The target is the Mor transcription activator domain-containing protein from Hymenobacter, and the binder is a nanobody (VHH). Residues are numbered sequentially along each chain as shown.

Target: MKVIDILNQLDEKGQLVALYRSGCINVRTYAYRDVYLRWQTLRASMRYYEDNAGAVRQVAAEMEISVPSVYRAIAGMEKTTEA

Starting nanobody: QVQLVESGGGLVQPGGSLRLSCAASGSAFDLFIMGWYRQAPGKQRELVAHIGGNGRTKYADSVKGRFTISRDNAKNTVYLQMNSLKPEDTAVYYCNERLKGTTPLGRRYSELFNSWGQGTQVTVSS

The two are predicted to dock like this:
């Protein structure tokens, strides 16, 4: 199961914000999810169809973060928790 | 959670310079837009300058060419170099950090990731 799938399930249960407020999930994890969700939306669009790198550059511009930060967010969210 | 600690304020003569610093205690500094705002007595808080994690800057028109915002991500610190100071620059200067959300969910939670320092007084007077 990917990290993004776990976080989405927690959010559907209304638990994600509570976990952040308790310190169980840090701001980096939360921010990475927002980056990932936006990237997925863009790469599904006509403008960025089959242009994953273009979608990355657009997310970086929208959030005013570096391109390497966007790639780190994607890698983090796609990591699996199964050995 | 995140603490922002400003320093470098003080009393200075017109035409003088000051350098403000703001140290952030959080773990995700590289993801935040960092900013300086100011508030003079009886006025609304206004943007002075901000700088993104990608280095993109924006300045208020009243300070362009005189003030420079910079950041050092290794030190979790943002700076404001203030040159050619005028009496109109007298205010309490506040450091701010915020996460810019891009999804409806991220925008809904933006209040959780918008933090302010206690402020540092800058007084420009003869």
């Amino acid at each position: 199961m990917k990290v993004i799938d776990i976080l989405n399930q927690l959010d559907e249960k209304g638990q994600l914000v509570a976990l952040y407020r308790s310190g169980c999930i840090n701001v980096r994890t939360y921010a990475y999810r927002d980056v990932y969700l936006r990237w997925q939306t863009l790469r599904a669009s006509m403008r960025y169809y089959e242009d994953n790198a273009g979608a990355v550059r657009q997310v970086a511009a929208e959030m005013e973060i570096s391109v390497p930060s966007v790639y780190r967010a994607i890698a983090g969210m796609e990591k699996t928790t199964e050995a | 959670q995140v603490q922002l600690v400003e320093s470098g304020g003080g009393l200075v003569q017109p035409g003088g310079s000051l350098r403000l610093s703001c140290a952030a205690s959080g773990s995700a500094f590289d993801l935040f837009i960092m900013g300086w705002y100011r508030q003079a007595p009886g006025k609304q808080r206004e943007l002075v300058a901000h700088i993104g994690g990608n280095g993109r800057t924006k300045y208020a028109d009243s300070v362009k060419g005189r003030f420079t915002i910079s950041r050092d991500n290794a030190k979790n610190t943002v700076y404001l170099q203030m040159n050619s100071l005028k009496p109109e620059d007298t205010a309490v200067y506040y450091c701010n950090e915020r996460l810019k959300g891009t999804t409806p969910l991220g925008r809904r939670y933006s209040e959780l990731f918008n933090s302010w320092g206690q402020g540092t007084q800058v007084t420009v007077s003869s």

Everything below, structures and outcomes alike, is a model's prediction; none of it has been measured in an experiment.

The first candidate carries the mutation T103G, in CDR3. In the starting design, which is the first baseline, the binder's Thr103 hydrogen-bonds to the target's Asp34 and packs against the target's Arg38. Predicted binding is essentially unchanged, so the baseline stays as it is. Gly103 only grazes those two target residues, and the binder's Leu31 also loses its packing on the target's Arg28. Glycine has no side chain to replace what threonine offered, so those contacts probably contribute little in this setting.

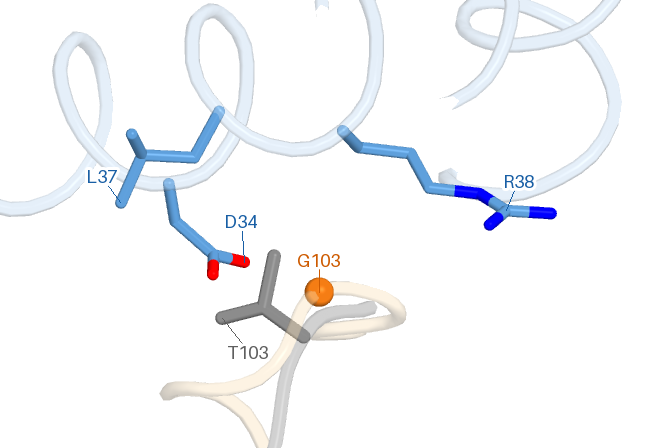
Close-up of T103G, with the old side chain in gray, the new residue in orange and the target's Asp34, Leu37 and Arg38 in blue. Here and below, any dashes link polar atoms that lie close in one sampled model; a bond that most other predictions lack is treated as absent in the text.

Next is G53L, in CDR2. The binder's Gly53 pairs with the target's Glu64 through hydrogen bonds between the two backbones. This mutation is predicted to be severely damaging, and the baseline is kept. The model can't place Leu53 with any confidence, so there are no new contacts to interpret. A likely reason is size: leucine puts a bulky side chain where glycine had none, right where the two backbones meet.

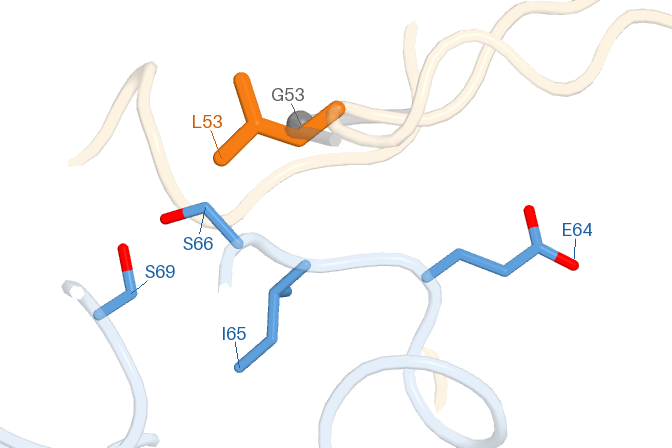
Close-up of G53L, with the target's Glu64, Ile65, Ser66 and Ser69.

The third candidate is Y109R, back in CDR3. The binder's Tyr109 rests on the target's Val17 and Tyr30. The swap is predicted to be tolerated, with no real difference from the baseline, which doesn't change. Arg109 keeps the contact with Tyr30 and gives up the one with Val17. Arginine's long side chain can still lie against an aromatic ring, which may be why so little is lost.

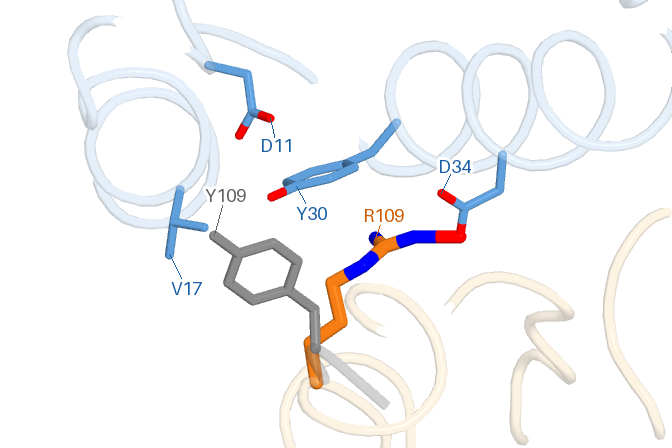
Close-up of Y109R, with the target's Asp11, Val17, Tyr30 and Asp34.

G52D moves to the neighbor of Gly53 in CDR2. The binder's Gly52 makes only a marginal contact with the target's Glu64. The mutation is predicted to destabilize the complex strongly, so it isn't carried forward. Asp52 has no reliable modelled position. Charge offers a plausible explanation, since an aspartate here would put a second negative group near Glu64, and it is also larger than glycine.

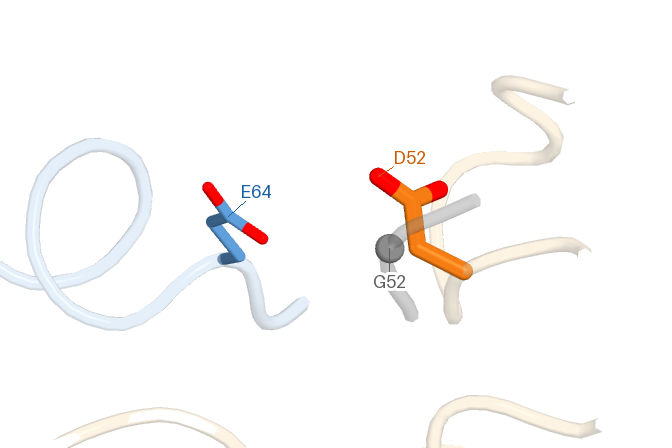
Close-up of G52D, with the target's Glu64.

K100F is a CDR3 change. The binder's Lys100 packs on the target's Met63 and forms a salt bridge with the target's Glu64. Predicted binding is improved, and Phe100 becomes part of the baseline. The new ring packs on Met63 and the target's Glu62, while the salt bridge is gone. Nearby, the binder's Thr103 now packs on Asp34 rather than Arg38, and Thr102 no longer packs on Glu62. The gain may come from a large nonpolar ring suiting Met63 well enough to outweigh the lost charge pair.

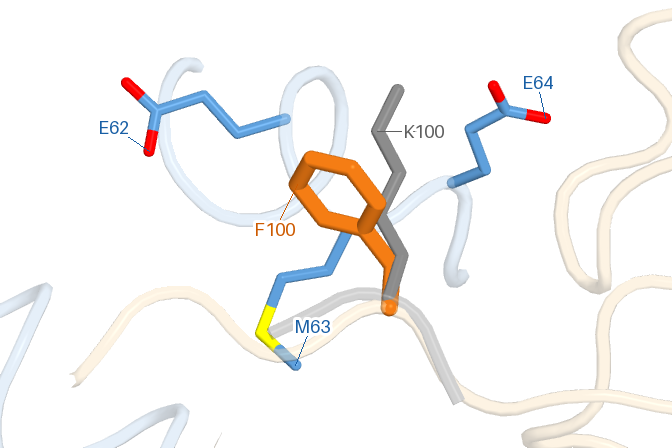
Close-up of K100F, with the target's Glu62, Met63 and Glu64.

F113Y adds a single hydroxyl near the end of CDR3. In the current baseline, the binder's Phe113 packs on the target's Val27 and Tyr30. Predicted binding is reduced, and Phe113 stays. Tyr113 merely skims the target's Tyr20, and the whole pose shifts: the binder's Asp30 picks up a hydrogen bond to Ser69, but Thr102 and Thr103 lose their backbone hydrogen bonds to Asp34, and Thr102 its packing on Arg38. The added polar group probably sits poorly in a largely nonpolar, aromatic patch.

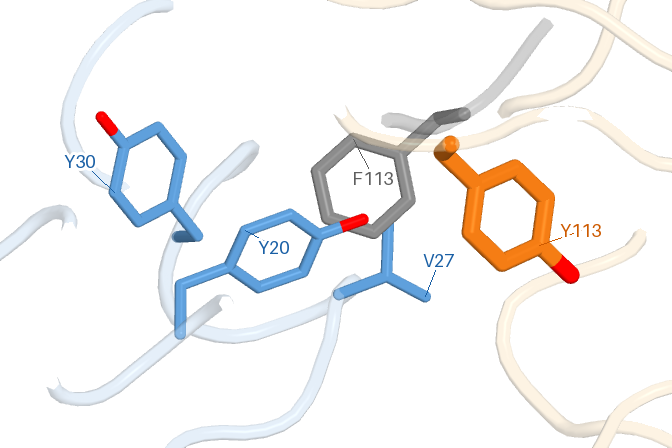
Close-up of F113Y, with the target's Tyr20, Val27 and Tyr30.

The next candidate combines G53R + L99R. The binder's Gly53 has its backbone pairing with Glu64, and the binder's Leu99, in CDR3, packs on the target's Tyr30. Together the mutations are predicted to be highly damaging, and neither is kept. The model settles on no dependable position for either arginine. Gly53 has already responded badly to a larger side chain, so bulk there may be part of the problem, but this pair can't show how much L99R contributes.

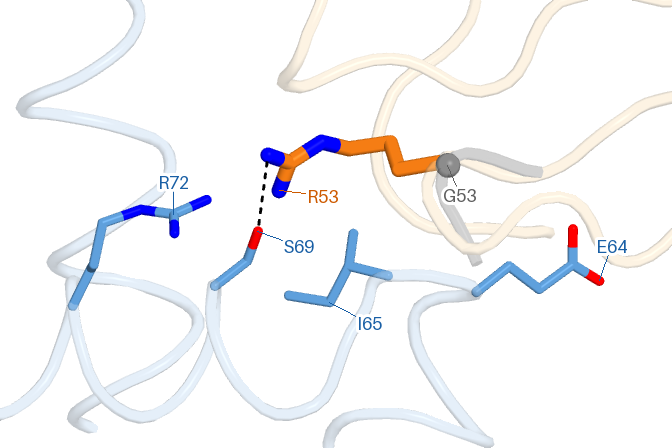
Close-up of G53R, with the target's Glu64, Ile65, Ser69 and Arg72.

D30K reverses a charge in CDR1. The binder's Asp30 forms a salt bridge with the target's Arg28. The candidate is predicted to be far weaker than the baseline, so Asp30 remains. Lys30 ends up near the target's Arg72, positive beside positive, and that repulsion is the likely cause. Farther away, Phe100 gains packing on Asp34, while Thr102 and Thr103 lose their backbone hydrogen bonds to that same residue and Thr102 comes off Arg38.

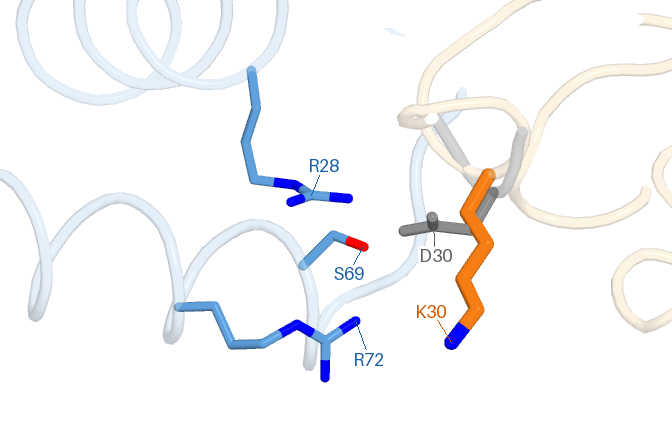
Close-up of D30K, with the target's Arg28, Ser69 and Arg72.

N54R follows, in CDR2. The binder's Asn54 shares backbone hydrogen bonds with Glu64 and packs on both Glu64 and the target's Ile65. The mutation is predicted to destabilize the complex badly, and the baseline holds. On paper Arg54 touches more, packing on Ala60, Ala61, Glu64 and Ile65. But the backbone pairing is gone, and so are the backbone hydrogen bonds from Thr102 and Thr103 to Asp34. Perhaps the long side chain is too large to fit without disturbing the rest of the interface, even with an acidic residue nearby.

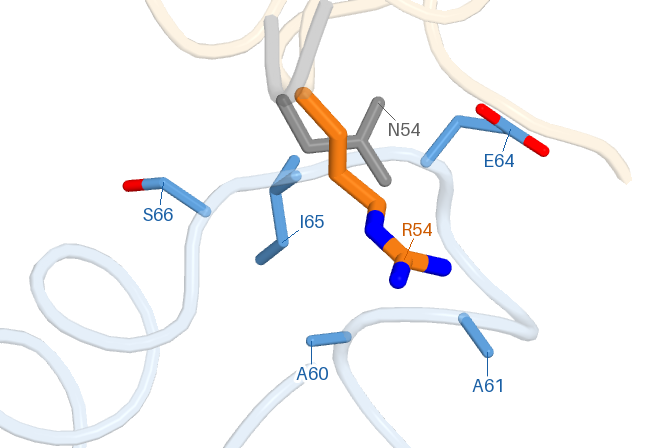
Close-up of N54R, with the target's Ala60, Ala61, Glu64, Ile65 and Ser66.

G52A tests the smallest possible side chain at position 52, where the binder's Gly52 just brushes Glu64. Predicted binding is reduced, though less drastically than with aspartate, and Gly52 is retained. Ala52 packs on Glu64, yet three other contacts disappear: Leu31 on Arg28, the salt bridge from the binder's Arg56 to Glu64, and the backbone hydrogen bond from Thr102 to Asp34. Even one extra methyl group may be too much here.

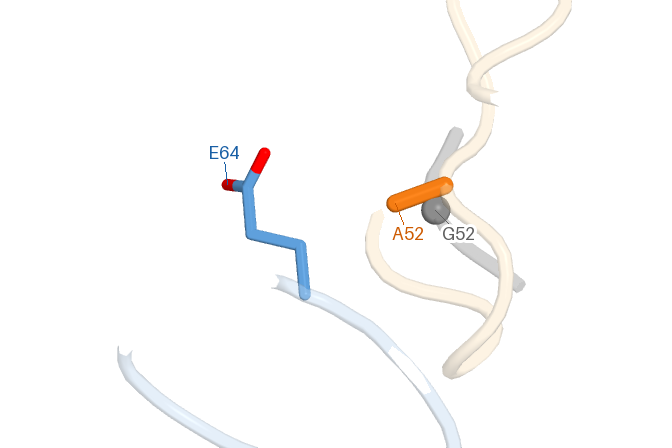
Close-up of G52A, with the target's Glu64.

G101L gives CDR3 a side chain where it had none. The binder's Gly101 hardly reaches Asp34. This mutation is predicted to be advantageous, and Leu101 joins Phe100 in the baseline. The leucine packs on Asp34, while Tyr109 loses its contact with Tyr30. The added contact surface may help, but an acidic residue isn't an obvious partner for leucine, so the contacts explain the gain only in part.

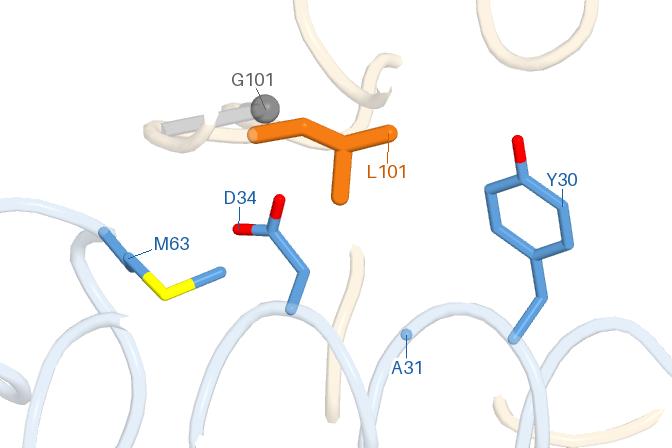
Close-up of G101L, with the target's Tyr30, Ala31, Asp34 and Met63.

L112V trims a CDR3 side chain. The binder's Leu112 packs on Tyr20. Predicted binding is reduced, and the leucine stays. Val112 still packs on Tyr20, so the listed contacts don't account for the drop; valine's shorter side chain may simply fill the space less well.

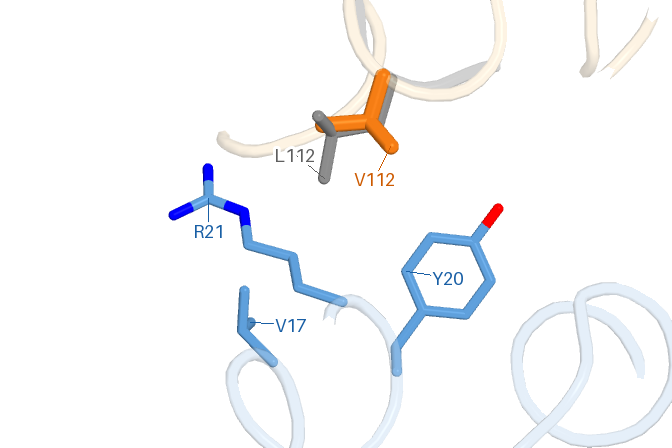
Close-up of L112V, with the target's Val17, Tyr20 and Arg21.

G52A + T103E brings back the alanine alongside a new CDR3 charge. Gly52 skims Glu64, while Thr103 hydrogen-bonds to Asp34 through both backbone and side chain and packs on it. The pair is predicted to be severely damaging, and the baseline is unchanged. Ala52 packs on Glu64 as before, Glu103 finds no stable partner on the target, and the binder's Ile33 loses its packing on Glu64. Repulsion between Glu103 and Asp34 is a reasonable suspicion, but G52A was already harmful alone, so the blame can't be divided.

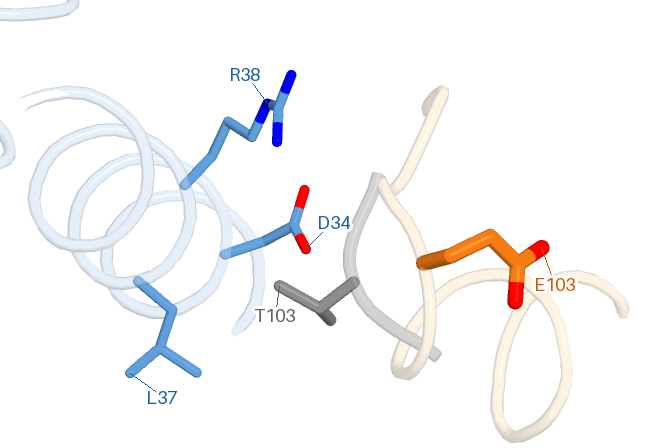
Close-up of T103E, with the target's Asp34, Leu37 and Arg38.

L112M revisits the position where valine fell short, with Leu112 again starting from its packing on Tyr20. This time the change is predicted to be tolerated: the candidate is level with the baseline, which keeps leucine. Met112 packs on Val17, Tyr20 and Arg21. Methionine is long and nonpolar, so it can probably cover this patch about as well as leucine does.

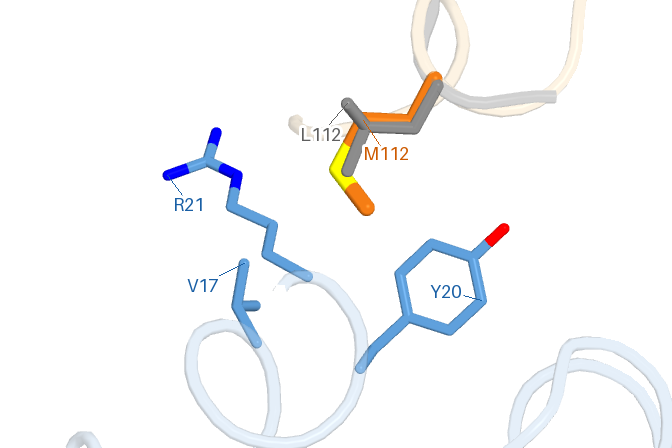
Close-up of L112M, with the target's Val17, Tyr20 and Arg21.

F100K + Y109N restores the original lysine and changes a second CDR3 residue. Phe100 packs on Met63, and Tyr109 packs on Val17. The combination is predicted to stabilize the complex, and both mutations enter the baseline. Lys100 keeps the packing on Met63 and regains the salt bridge with Glu64; Asn109 still packs on Val17. The opposite charges at Lys100 and Glu64 may help, but neither mutation was tried alone on this baseline, so the credit stays shared.

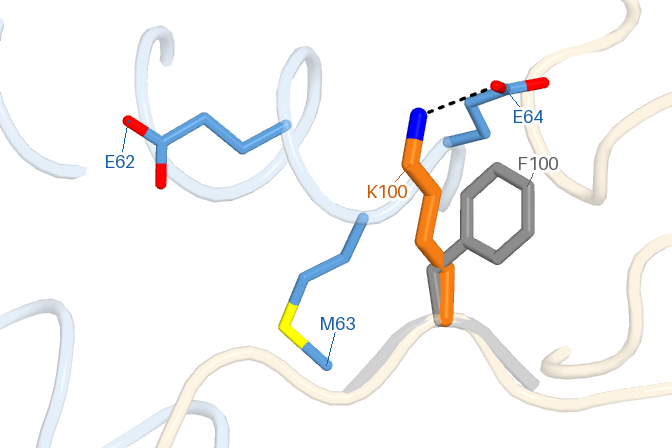
Close-up of F100K, with the target's Glu62, Met63 and Glu64.

G106V sits farther along CDR3, where the binder's Gly106 lies at the edge of contact with Tyr30 and Asp34. Predicted binding is reduced, and Gly106 is kept. Val106 has the same marginal contacts, but Asn109 loses its packing on Val17. The bulkier side chain may push its surroundings slightly out of place, though the contacts give only thin evidence for that.

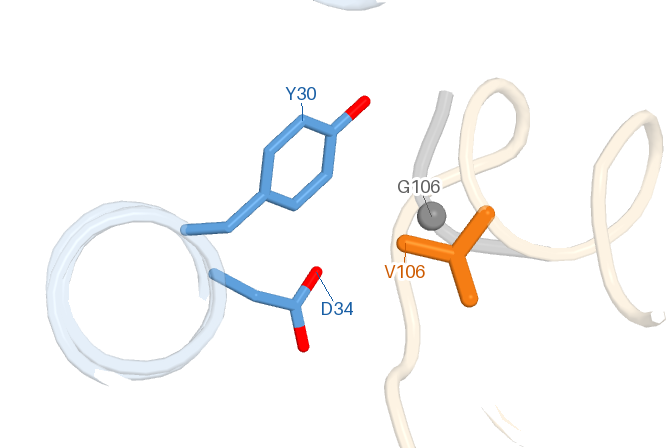
Close-up of G106V, with the target's Tyr30 and Asp34.

N54G removes the side chain at position 54, where Asn54 has its backbone pairing with Glu64 and its packing on Glu64 and Ile65. Predicted binding is unchanged, and the baseline keeps asparagine. Gly54 only lightly touches Glu64, Ile65 and Ser66, and Arg56 loses its salt bridge with Glu64. In return, Thr102 packs on Glu62, Thr103 packs on Arg38, and Asn109 hydrogen-bonds to Tyr30. Those gains may offset the losses.

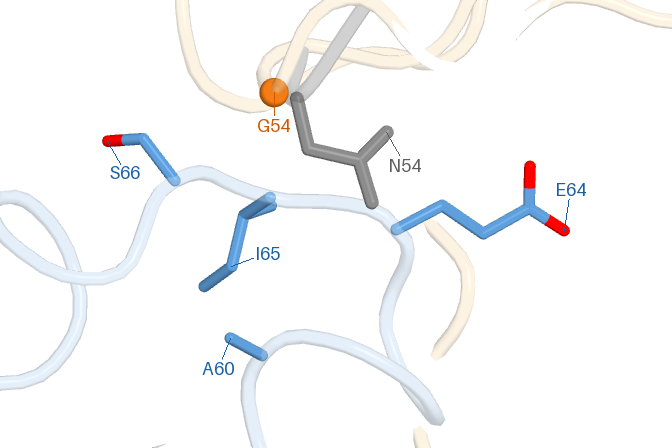
Close-up of N54G, with the target's Ala60, Glu64, Ile65 and Ser66.

L31E + G53F changes CDR1 and CDR2 together. Leu31 packs on Arg28 and the target's Tyr32, and Gly53 has its backbone pairing with Glu64. The pair is predicted to be strongly damaging, and neither mutation is kept. That is striking, because Glu31 gains a salt bridge with Arg72, hydrogen bonds to Ser66 and Ser69, and packing on Ile65, while Phe53 keeps the backbone pairing and packs on Ser66. However, Asp30 loses its salt bridges with both Arg28 and Arg72. Glu31 may be competing with Asp30 for the same positive charge, and the two mutations' effects can't be separated.

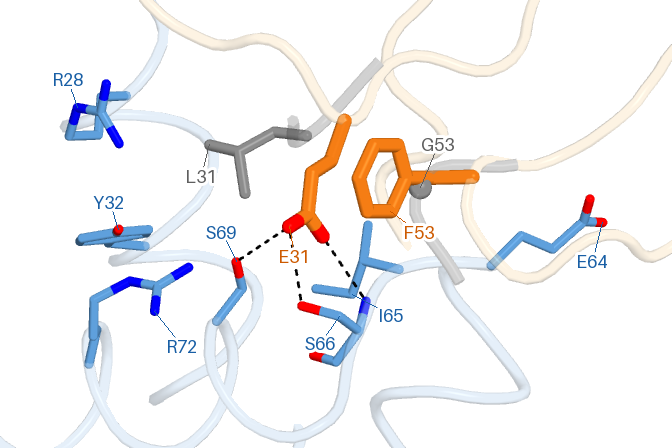
Close-up of L31E + G53F, with the target's Arg28, Tyr32, Glu64, Ile65, Ser66, Ser69 and Arg72.

The best design overall is therefore the baseline set by F100K + Y109N. It differs from the starting nanobody by G101L and Y109N, since position 100 is lysine again, and its predicted binding is much improved over the start.

Best design: QVQLVESGGGLVQPGGSLRLSCAASGSAFDLFIMGWYRQAPGKQRELVAHIGGNGRTKYADSVKGRFTISRDNAKNTVYLQMNSLKPEDTAVYYCNERLKLTTPLGRRNSELFNSWGQGTQVTVSS

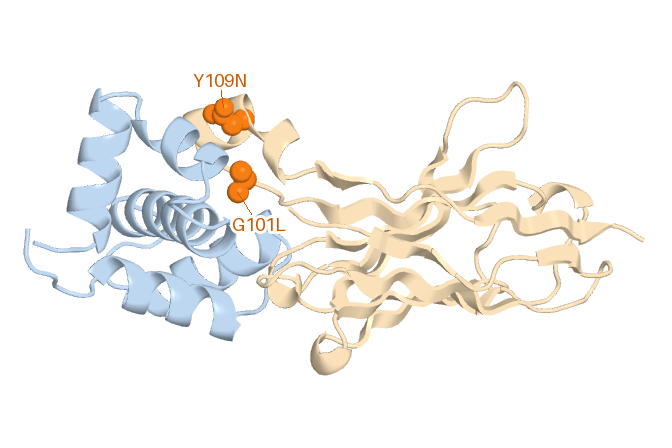
The whole final complex, with the target in pale blue, the binder in pale orange, and the side chains that differ from the start as orange spheres.

So what does this target want from a binder? The predictions favor an acidic residue at position 30, facing the target's Arg28 and Arg72; lysine there is strongly disfavored. They favor glycine at 52 and 53, close to Glu64: every candidate with a larger residue at either position loses out, although some carried a second mutation. Position 54 accepts asparagine or glycine but not arginine.

In CDR3, keep phenylalanine at 113 against Tyr20, Val27 and Tyr30, and a long nonpolar side chain at 112, where leucine and methionine do equally well and valine does not. Leucine at 101 is favored over glycine, and glycine at 106 over valine. Position 100 depends on context: phenylalanine helps in one background, and lysine, facing Met63 and Glu64, is part of a later gain made together with Asn109. Position 109 is permissive, since arginine is also tolerated there. At 103, losing the side chain costs little in the starting design, while glutamate near Asp34 looks risky, though it was tried only alongside G52A. Arginine at 99 and glutamate at 31 appear only in failing pairs, so they remain open questions.